The starting design was a nanobody, modelled against a putative quinol monooxygenase from an unclassified Vibrio.

Target sequence: MANLTILAKIEAKPGQSEFVKQEVLKLVTPSRQDEGCIEYRLQADNNNDGLFVMFEVWQSSEMLKKHMETEHFQAFVKNTEGKIEPLVVNEMTELA

Starting nanobody: EVQLVESGGGLVQAGGSLRLSCVASGITIDSRLMAWYRQPPGNERDWVATIIGSLIVYADSVKGRFTVSRDNAKNTLYLQMNSLEPEDTATYYCWDAFSAIWGQGTLVTVSS

Predicted complex (target, then binder):
């Protein structure tokens, strides 16, 4: 089966960059331990210190669904809502 | 084609209630990360509530007054708004994080 590639864009509202950065950093280690997680790597934009992208690879869309139901993901959502722009989650197929 | 269609807005007196609907097509709303936002006249868009699976998170300004629910059979997301205040006046939007699609919006006007 083909793996699922995810790019999740997280953009902090003005004044929230450091808070959001710490929240996304806390998400990395527990997410790498989630069932079906192949890659979970946080990127920071060089020109916008409030813009982060999580590069993820999952064994299946079912494993991604389980990830989003975890305590650590739900804590991330709870702690950052109202402090970020609307989340954008691109589901992708690896072509090369 | 993904489409979100909001409805149920209108004019209501302070203290009143409205239920907004967001009917989705082109996606199945079950398990999806979706949200309600609102844009008061002349202001920036404000977050209202987010739903993913069984988790629902509300903005402090609406907690206890607004309720989000999902009817998977109708592919519809609801926002039940109670104890409405003039400050709730806004165009209300439905958002789907995976498609990055907004609905057209539905206007709610709360009069004194």
């Amino acid at each position: 089966m083909a793996n699922l590639t995810i790019l999740a864009k997280i953009e902090a509202k003005p004044g929230q960059s450091e808070f959001v950065k710490q929240e996304v950093l806390k998400l990395v280690t527990p997410s790498r331990q989630d069932e079906g997680c192949i890659e979970y790597r946080l990127q920071a934009d060089n020109n916008n210190d409030g813009l982060f992208v999580m590069f993820e690879v999952w064994q299946s869309s079912e494993m991604l669904k389980k990830h989003m139901e975890t305590e650590h993901f739900q804590a991330f959502v709870k702690n950052t809502e109202g402090k970020i722009e609307p989340l954008v989650v691109n589901e992708m197929t690896e072509l090369a | 084609e993904v489409q979100l269609v909001e409805s149920g807005g209108g004019l209501v007196q302070a203290g009143g209630s409205l239920r907004l609907s967001c009917v989705a097509s082109g996606i199945t709303i079950d398990s999806r990360l979706m949200a309600w936002y609102r844009q008061p006249p002349g202001n920036e868009r404000d977050w209202v509530a987010t739903i993913i699976g069984s988790l629902i998170v509300y903005a402090d300004s609406v907690k206890g007054r607004f309720t989000v629910s999902r009817d998977n059979a109708k592919n519809t997301l609801y926002l039940q708004m109670n104890s409405l205040e003039p400050e709730d006046t806004a165009t209300y939007y439905c958002w789907d994080a995976f498609s990055a699609i907004w609905g057209q919006g539905t206007l709610v006007t709360v009069s004194s």

Residues are numbered sequentially along each chain, without an antibody numbering scheme. The nanobody's CDR2 lay against a helical patch of the target that included M68, F73 and V77. Its CDR3 ran beside a target strand, where A97 made a backbone hydrogen bond with V89. Nanobody framework residues covered a target loop, with W47 at E81 and G82, and Y37 and W102 at P86.

Every structure and binding outcome here came from computer prediction, not from measurement.

## Step 1: Aromatics in CDR3

W95→Y + A97→W was predicted to be harmful. The nanobody's W95 had rested on target P86 and V88 and hydrogen-bonded to the backbone of L87, and the variant could not be placed reliably. Tyrosine may not have reproduced that bond, or tryptophan at 97 may have crowded the strand.

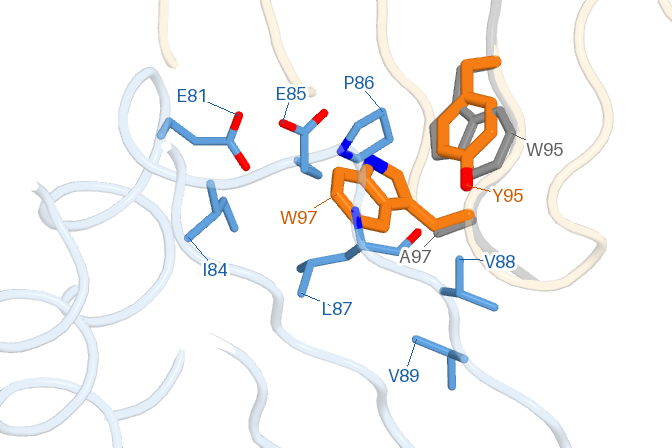
W95→Y + A97→W overlaid on the earlier pose near target P86 to V89, with old side chains gray, new ones orange and target residues blue. Each close-up shows one of several predicted models, with close polar atoms joined by dashes; the text follows the consensus of the predictions, so the two can differ.

## Step 2: Glycine and arginine

With S31→G + F98→R, predicted affinity fell. In CDR1, S31 had touched target K65, while F98 in CDR3 lay against L64, M68, V89 and E91. The new pose was uncertain, but a charged arginine plausibly suited that mostly greasy patch poorly, even with E91 nearby.

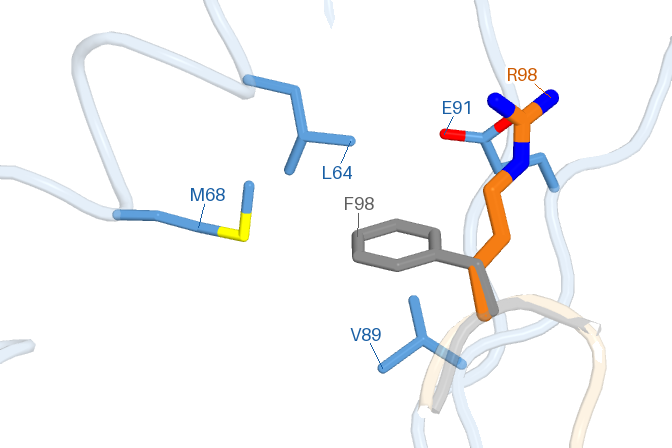
F98→R overlaid near target L64, M68, V89 and E91.

## Step 3: Moving a hydroxyl

S31→A + F98→Y was computed to be unfavorable. The swaps removed a hydroxyl beside target K65 and added one to the ring facing L64 and M68. Burying that polar group could have been costly, though no dependable pose emerged to show it.

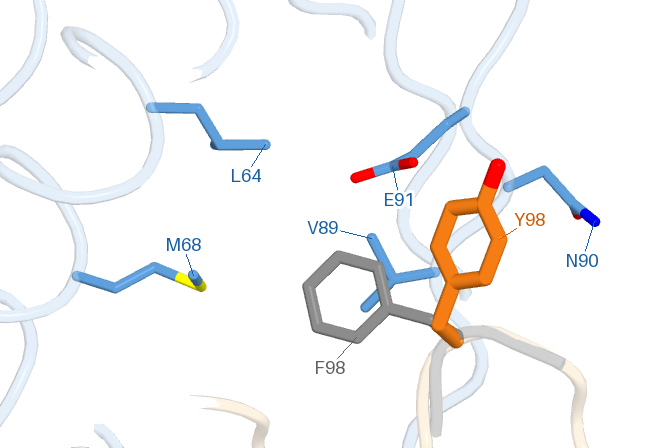
F98→Y overlaid near target L64, M68, V89 and E91.

## Step 4: Tyrosine and glycine

L33→Y + A97→G was expected to hurt. The nanobody's L33, in CDR1, had only grazed target L87, and the variant's contacts were unresolved. Tyrosine may have been too large there, or glycine may have loosened the backbone that paired with target V89.

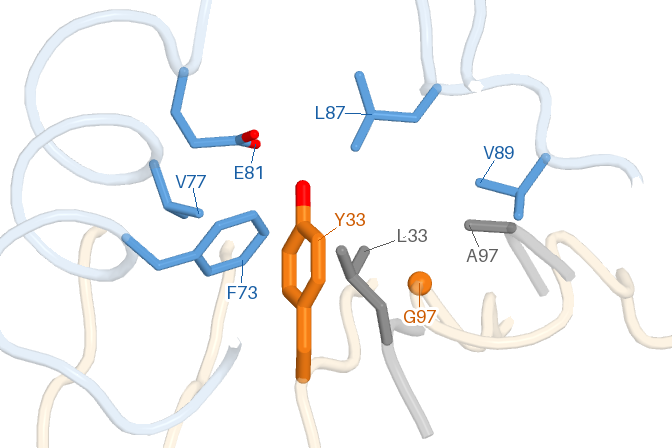
L33→Y + A97→G beside target F73, V77, L87 and V89.

## Step 5: Lysine and proline

Predicted affinity fell sharply with L33→K + T50→P, and the model found no convincing placement. T50 in CDR2 had hydrogen-bonded to target E81, which proline's side chain cannot do. Lysine also put a charge near the hydrophobic target residue L87.

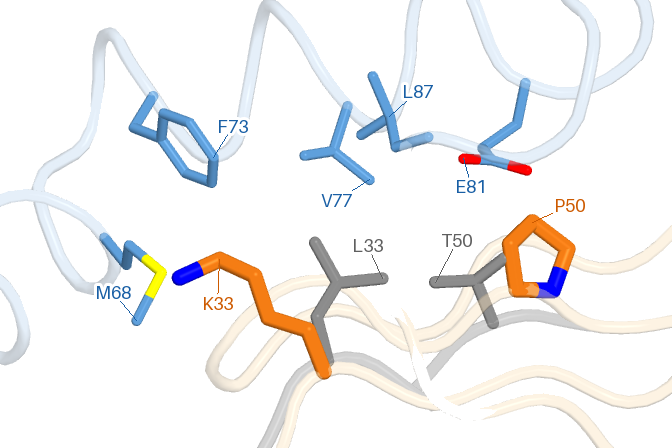
L33→K + T50→P overlaid near target F73, E81 and L87.

## Step 6: Glutamine and tryptophan

V57→Q + F98→W was expected to reduce affinity greatly. V57 in CDR2 had leaned on target K78, whose long carbon chain can suit a nonpolar neighbor. With the pose in doubt, either the polar glutamine or a larger ring beside target M68 could have been responsible.

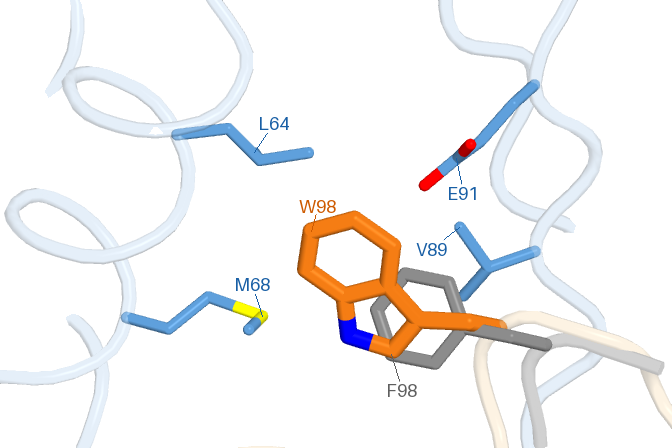
F98→W beside target L64, M68, V89 and E91.

## Step 7: Serine and glutamate

L55→S + A97→E was predicted to be very harmful. L55 in CDR2 had covered target Q74 and V77, and serine offered much less surface. Glutamate brought a charge to the nonpolar side chains around target V89. Both explanations were tentative, since the variant had no trustworthy pose.

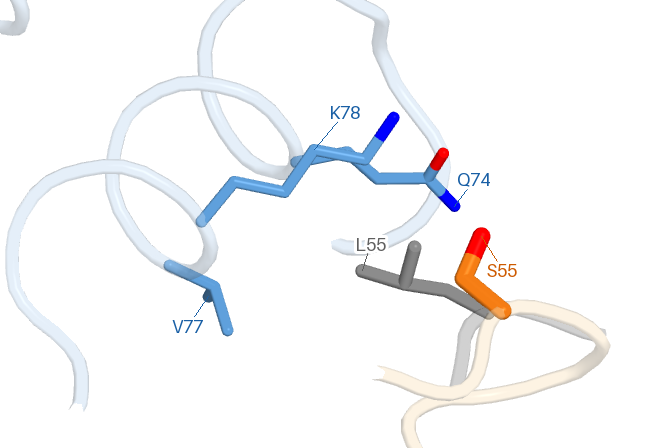
L55→S overlaid near target Q74, V77 and K78.

## Step 8: Tryptophan and methionine

S31→W + F98→M was computed to be unfavorable, and its binding mode was unclear. Methionine kept position 98 hydrophobic but gave up the flat ring against target L64, M68 and V89. Shape may therefore have mattered, although the bulky tryptophan near target K65 was another possible cause.

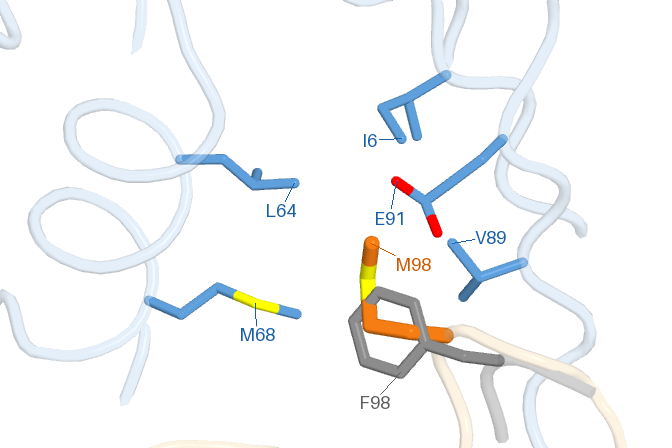
F98→M beside target I6, L64, M68, V89 and E91.

## Step 9: Proline and glycine

Predicted affinity dropped with V57→P + A100→G. V57 had met target K78, and A100 in CDR3 had brushed V88. No firm pose remained, perhaps because proline restricts a backbone and glycine frees it, so either could have reshaped the nanobody's surface.

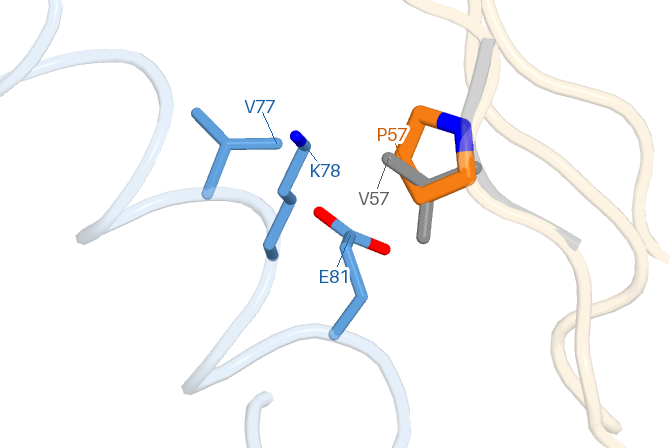
V57→P overlaid near target V77, K78 and E81.

## Step 10: Two alanines in CDR3

A97→E + A100→P was expected to hurt badly. Both alanines had faced the target strand, at V89 and V88 respectively, and the variant's placement was unreliable. Both designs with glutamate at 97 suffered large predicted losses, which cast suspicion on that charge without isolating it.

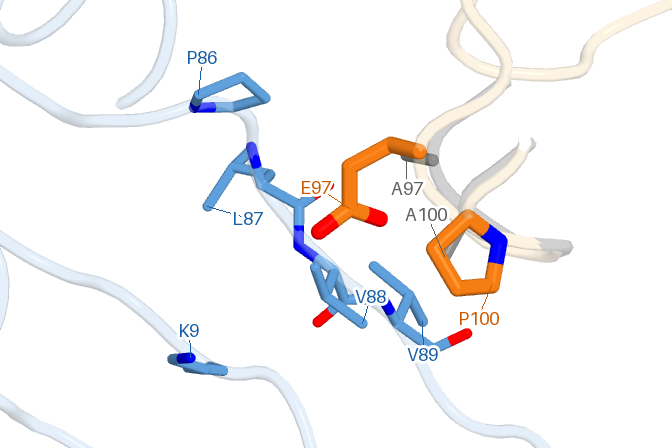
A97→E + A100→P overlaid near target K9 and P86 to V89.

## Step 11: Proline and leucine

A97→P + A100→L was predicted to be harmful. Proline has no backbone NH and can distort strand pairing, so it may have disturbed the link to target V89. Leucine also added bulk near target V88. The modelled complex was too uncertain to separate these effects.

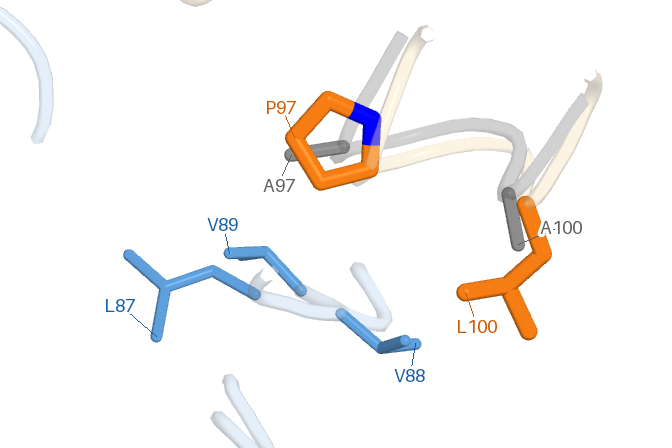
A97→P + A100→L overlaid near target L87, V88 and V89.

## Step 12: Serine and glycine

Predicted affinity declined with A97→S + A100→G. These swaps added a hydroxyl near target V89 and removed a methyl near V88. The model lost confidence in the pose, and the light earlier contacts did not clearly explain why such small changes mattered.

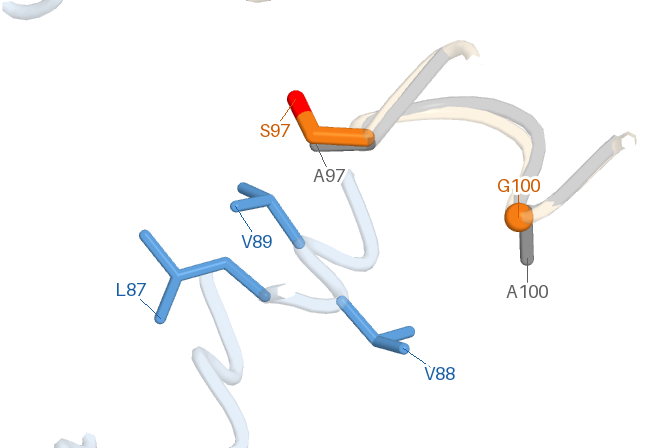
A97→S + A100→G overlaid near target L87, V88 and V89.

## Step 13: Branched side chains

T50→L + A97→V was computed to be unfavorable and gave no settled pose. Leucine could not replace threonine's hydrogen bond to target E81, while valine may have crowded the backbone pairing with V89. The starting nanobody remained the best design so far.

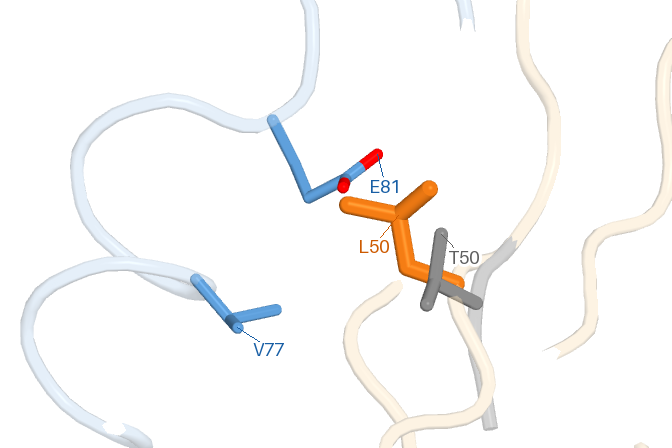
T50→L overlaid near target V77 and E81.

## Step 14: Two isoleucines

With I29→L + I52→Q, predicted affinity rose sharply. In CDR2, I52 had nestled against target M68 and F73. Glutamine gave up F73 but stayed against M68 and hydrogen-bonded to its backbone, while the nanobody's S31 lost contact with K65.

Position 29 in CDR1 had no consistent target contact before or after. That made the new bond a plausible explanation, though an indirect effect of leucine was possible. Both swaps were kept in what became the best design so far.

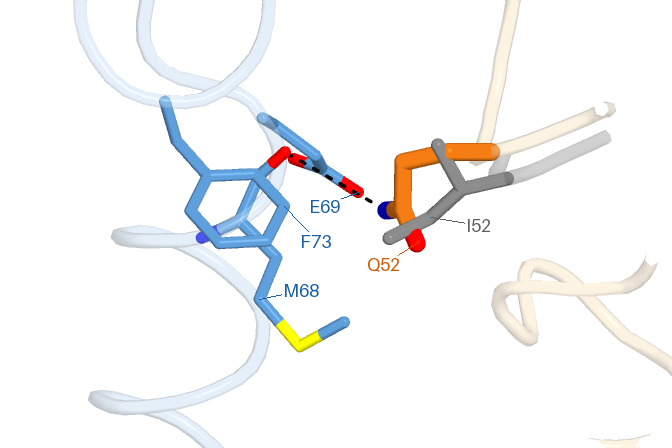
I52→Q beside target M68, E69 and F73.

## Step 15: Asparagine and tyrosine

S54→N + A97→Y was predicted to be strongly harmful. S54 in CDR2 had only skimmed target Q74, whereas A97 now touched L87 as well as pairing with V89. The variant's pose was doubtful, but a large ring in that close-fitting spot seemed the likelier problem.

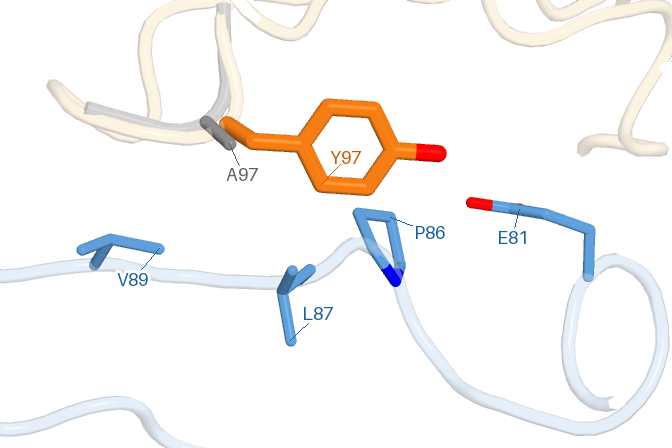
A97→Y overlaid near target E81, P86, L87 and V89.

## Step 16: Histidine and valine

R32→H + G53→V was expected to enhance affinity. Neither nanobody position had held a lasting target contact, and H32 in CDR1 still made none. V53 in CDR2, however, reached target E69, apparently filling space that glycine had left empty.

Elsewhere, the nanobody's S31 regained K65, S54 hydrogen-bonded to Q74 and W95 settled against L87, so the benefit may have been spread across the interface. Both swaps were carried forward.

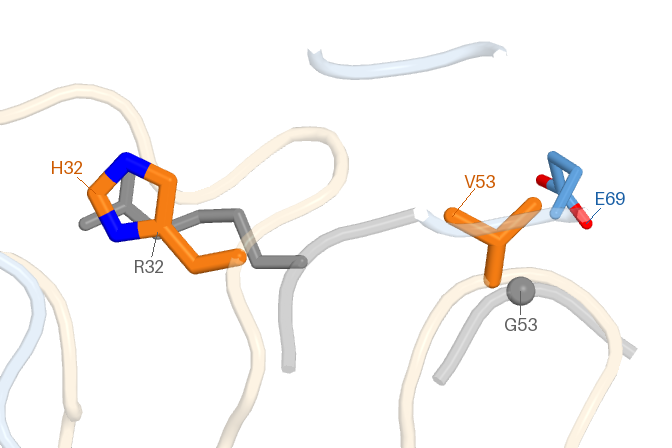
G53→V + R32→H shown with target E69.

## Step 17: Two swaps in CDR1

D30→E + L33→A was computed to be highly unfavorable, leaving the pose unresolved. The nanobody's D30 had been only marginally in contact with target K65, but L33 by now bridged F73 and L87. Trimming it to alanine probably left a gap between those hydrophobic residues.

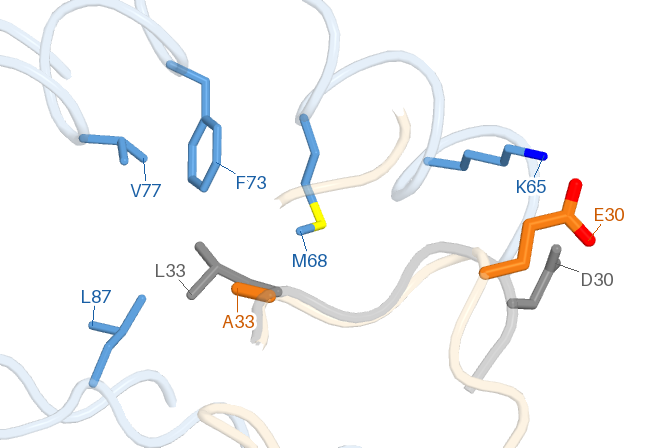
D30→E + L33→A overlaid near target K65, F73 and L87.

## Step 18: Rings in CDR2

Predicted affinity fell steeply with Q52→H + V57→Y. In the best design so far, Q52 made just glancing contact with target M68, F73 and Q74, while V57 still met K78. Either ring might have fitted poorly against the helical surface, but no credible pose showed how.

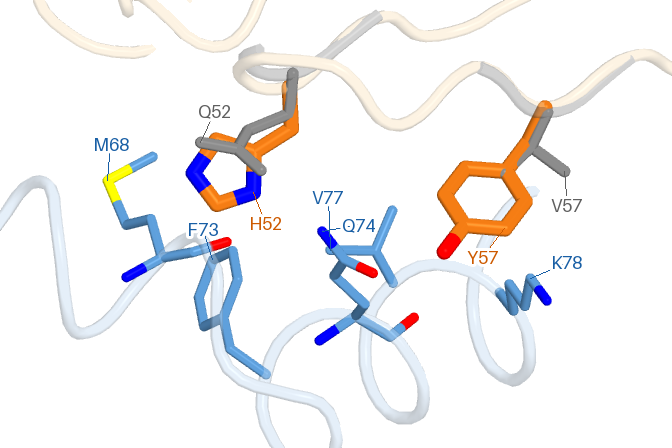
Q52→H + V57→Y overlaid near target M68, F73, Q74, V77 and K78.

## Step 19: Valine and tyrosine

Q52→V + L55→Y was predicted to be helpful. Valine replaced glutamine's loose fit with hydrophobic contacts to target M68, F73 and V77. L55 had lain across Q74, V77 and K78; tyrosine kept Q74 and made hydrogen bonds to the backbone of M68 and Q74.

The nanobody's V53 also gained K65 and M68, although the hydrogen bonds from W47 to E81 and from S54 to Q74 disappeared. Closer packing and the new backbone bonds plausibly outweighed those losses. Both swaps were kept.

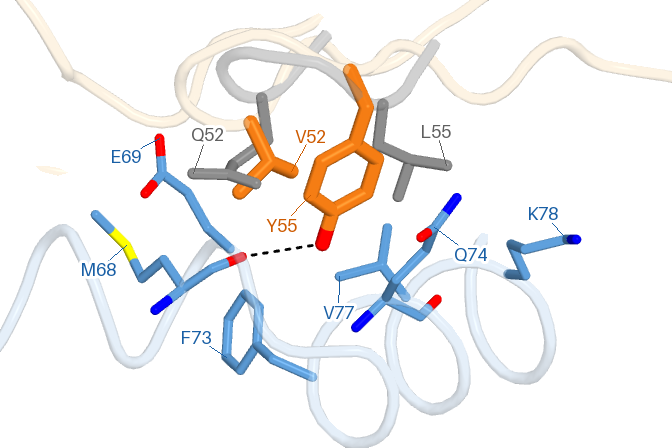
Q52→V + L55→Y beside target M68, F73, Q74, V77 and K78.

## What this target wants

The best design overall came from step 19 and carried I29→L + R32→H + I52→V + G53→V + L55→Y. Its modelled interface was confident, and its predicted affinity was far above that of the start.

Final nanobody: EVQLVESGGGLVQAGGSLRLSCVASGITLDSHLMAWYRQPPGNERDWVATIVVSYIVYADSVKGRFTVSRDNAKNTLYLQMNSLEPEDTATYYCWDAFSAIWGQGTLVTVSS

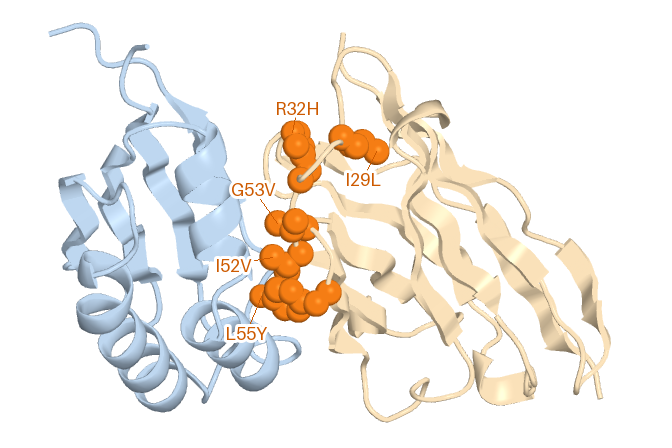
The whole final complex, with the target pale blue, the nanobody pale orange and side chains that differ from the start as orange spheres.

The predictions favored a CDR2 fitted closely to the target's helical patch: valine at 52 against M68, F73 and V77, valine at 53 against K65, M68 and E69, and tyrosine at 55 bonding to the backbone. Glutamine at 52 also featured in a gain, so that position was not strictly hydrophobic. Nanobody L33 and V57 supplied further nonpolar contact, and T50 gave target E81 a hydroxyl partner.

Along the target's strand and loop, the predictions favored keeping the original nanobody residues: W95 at P86 to V88, small alanines at 97 and 100, F98 against M68 and V89, and the framework aromatics Y37, W47 and W102.

They disfavored designs that replaced A97 or F98, put proline at the interface, shrank L33 or L55, or removed the hydroxyl at 50. Because every swap was tested with a partner, these preferences remain inferences from pairs.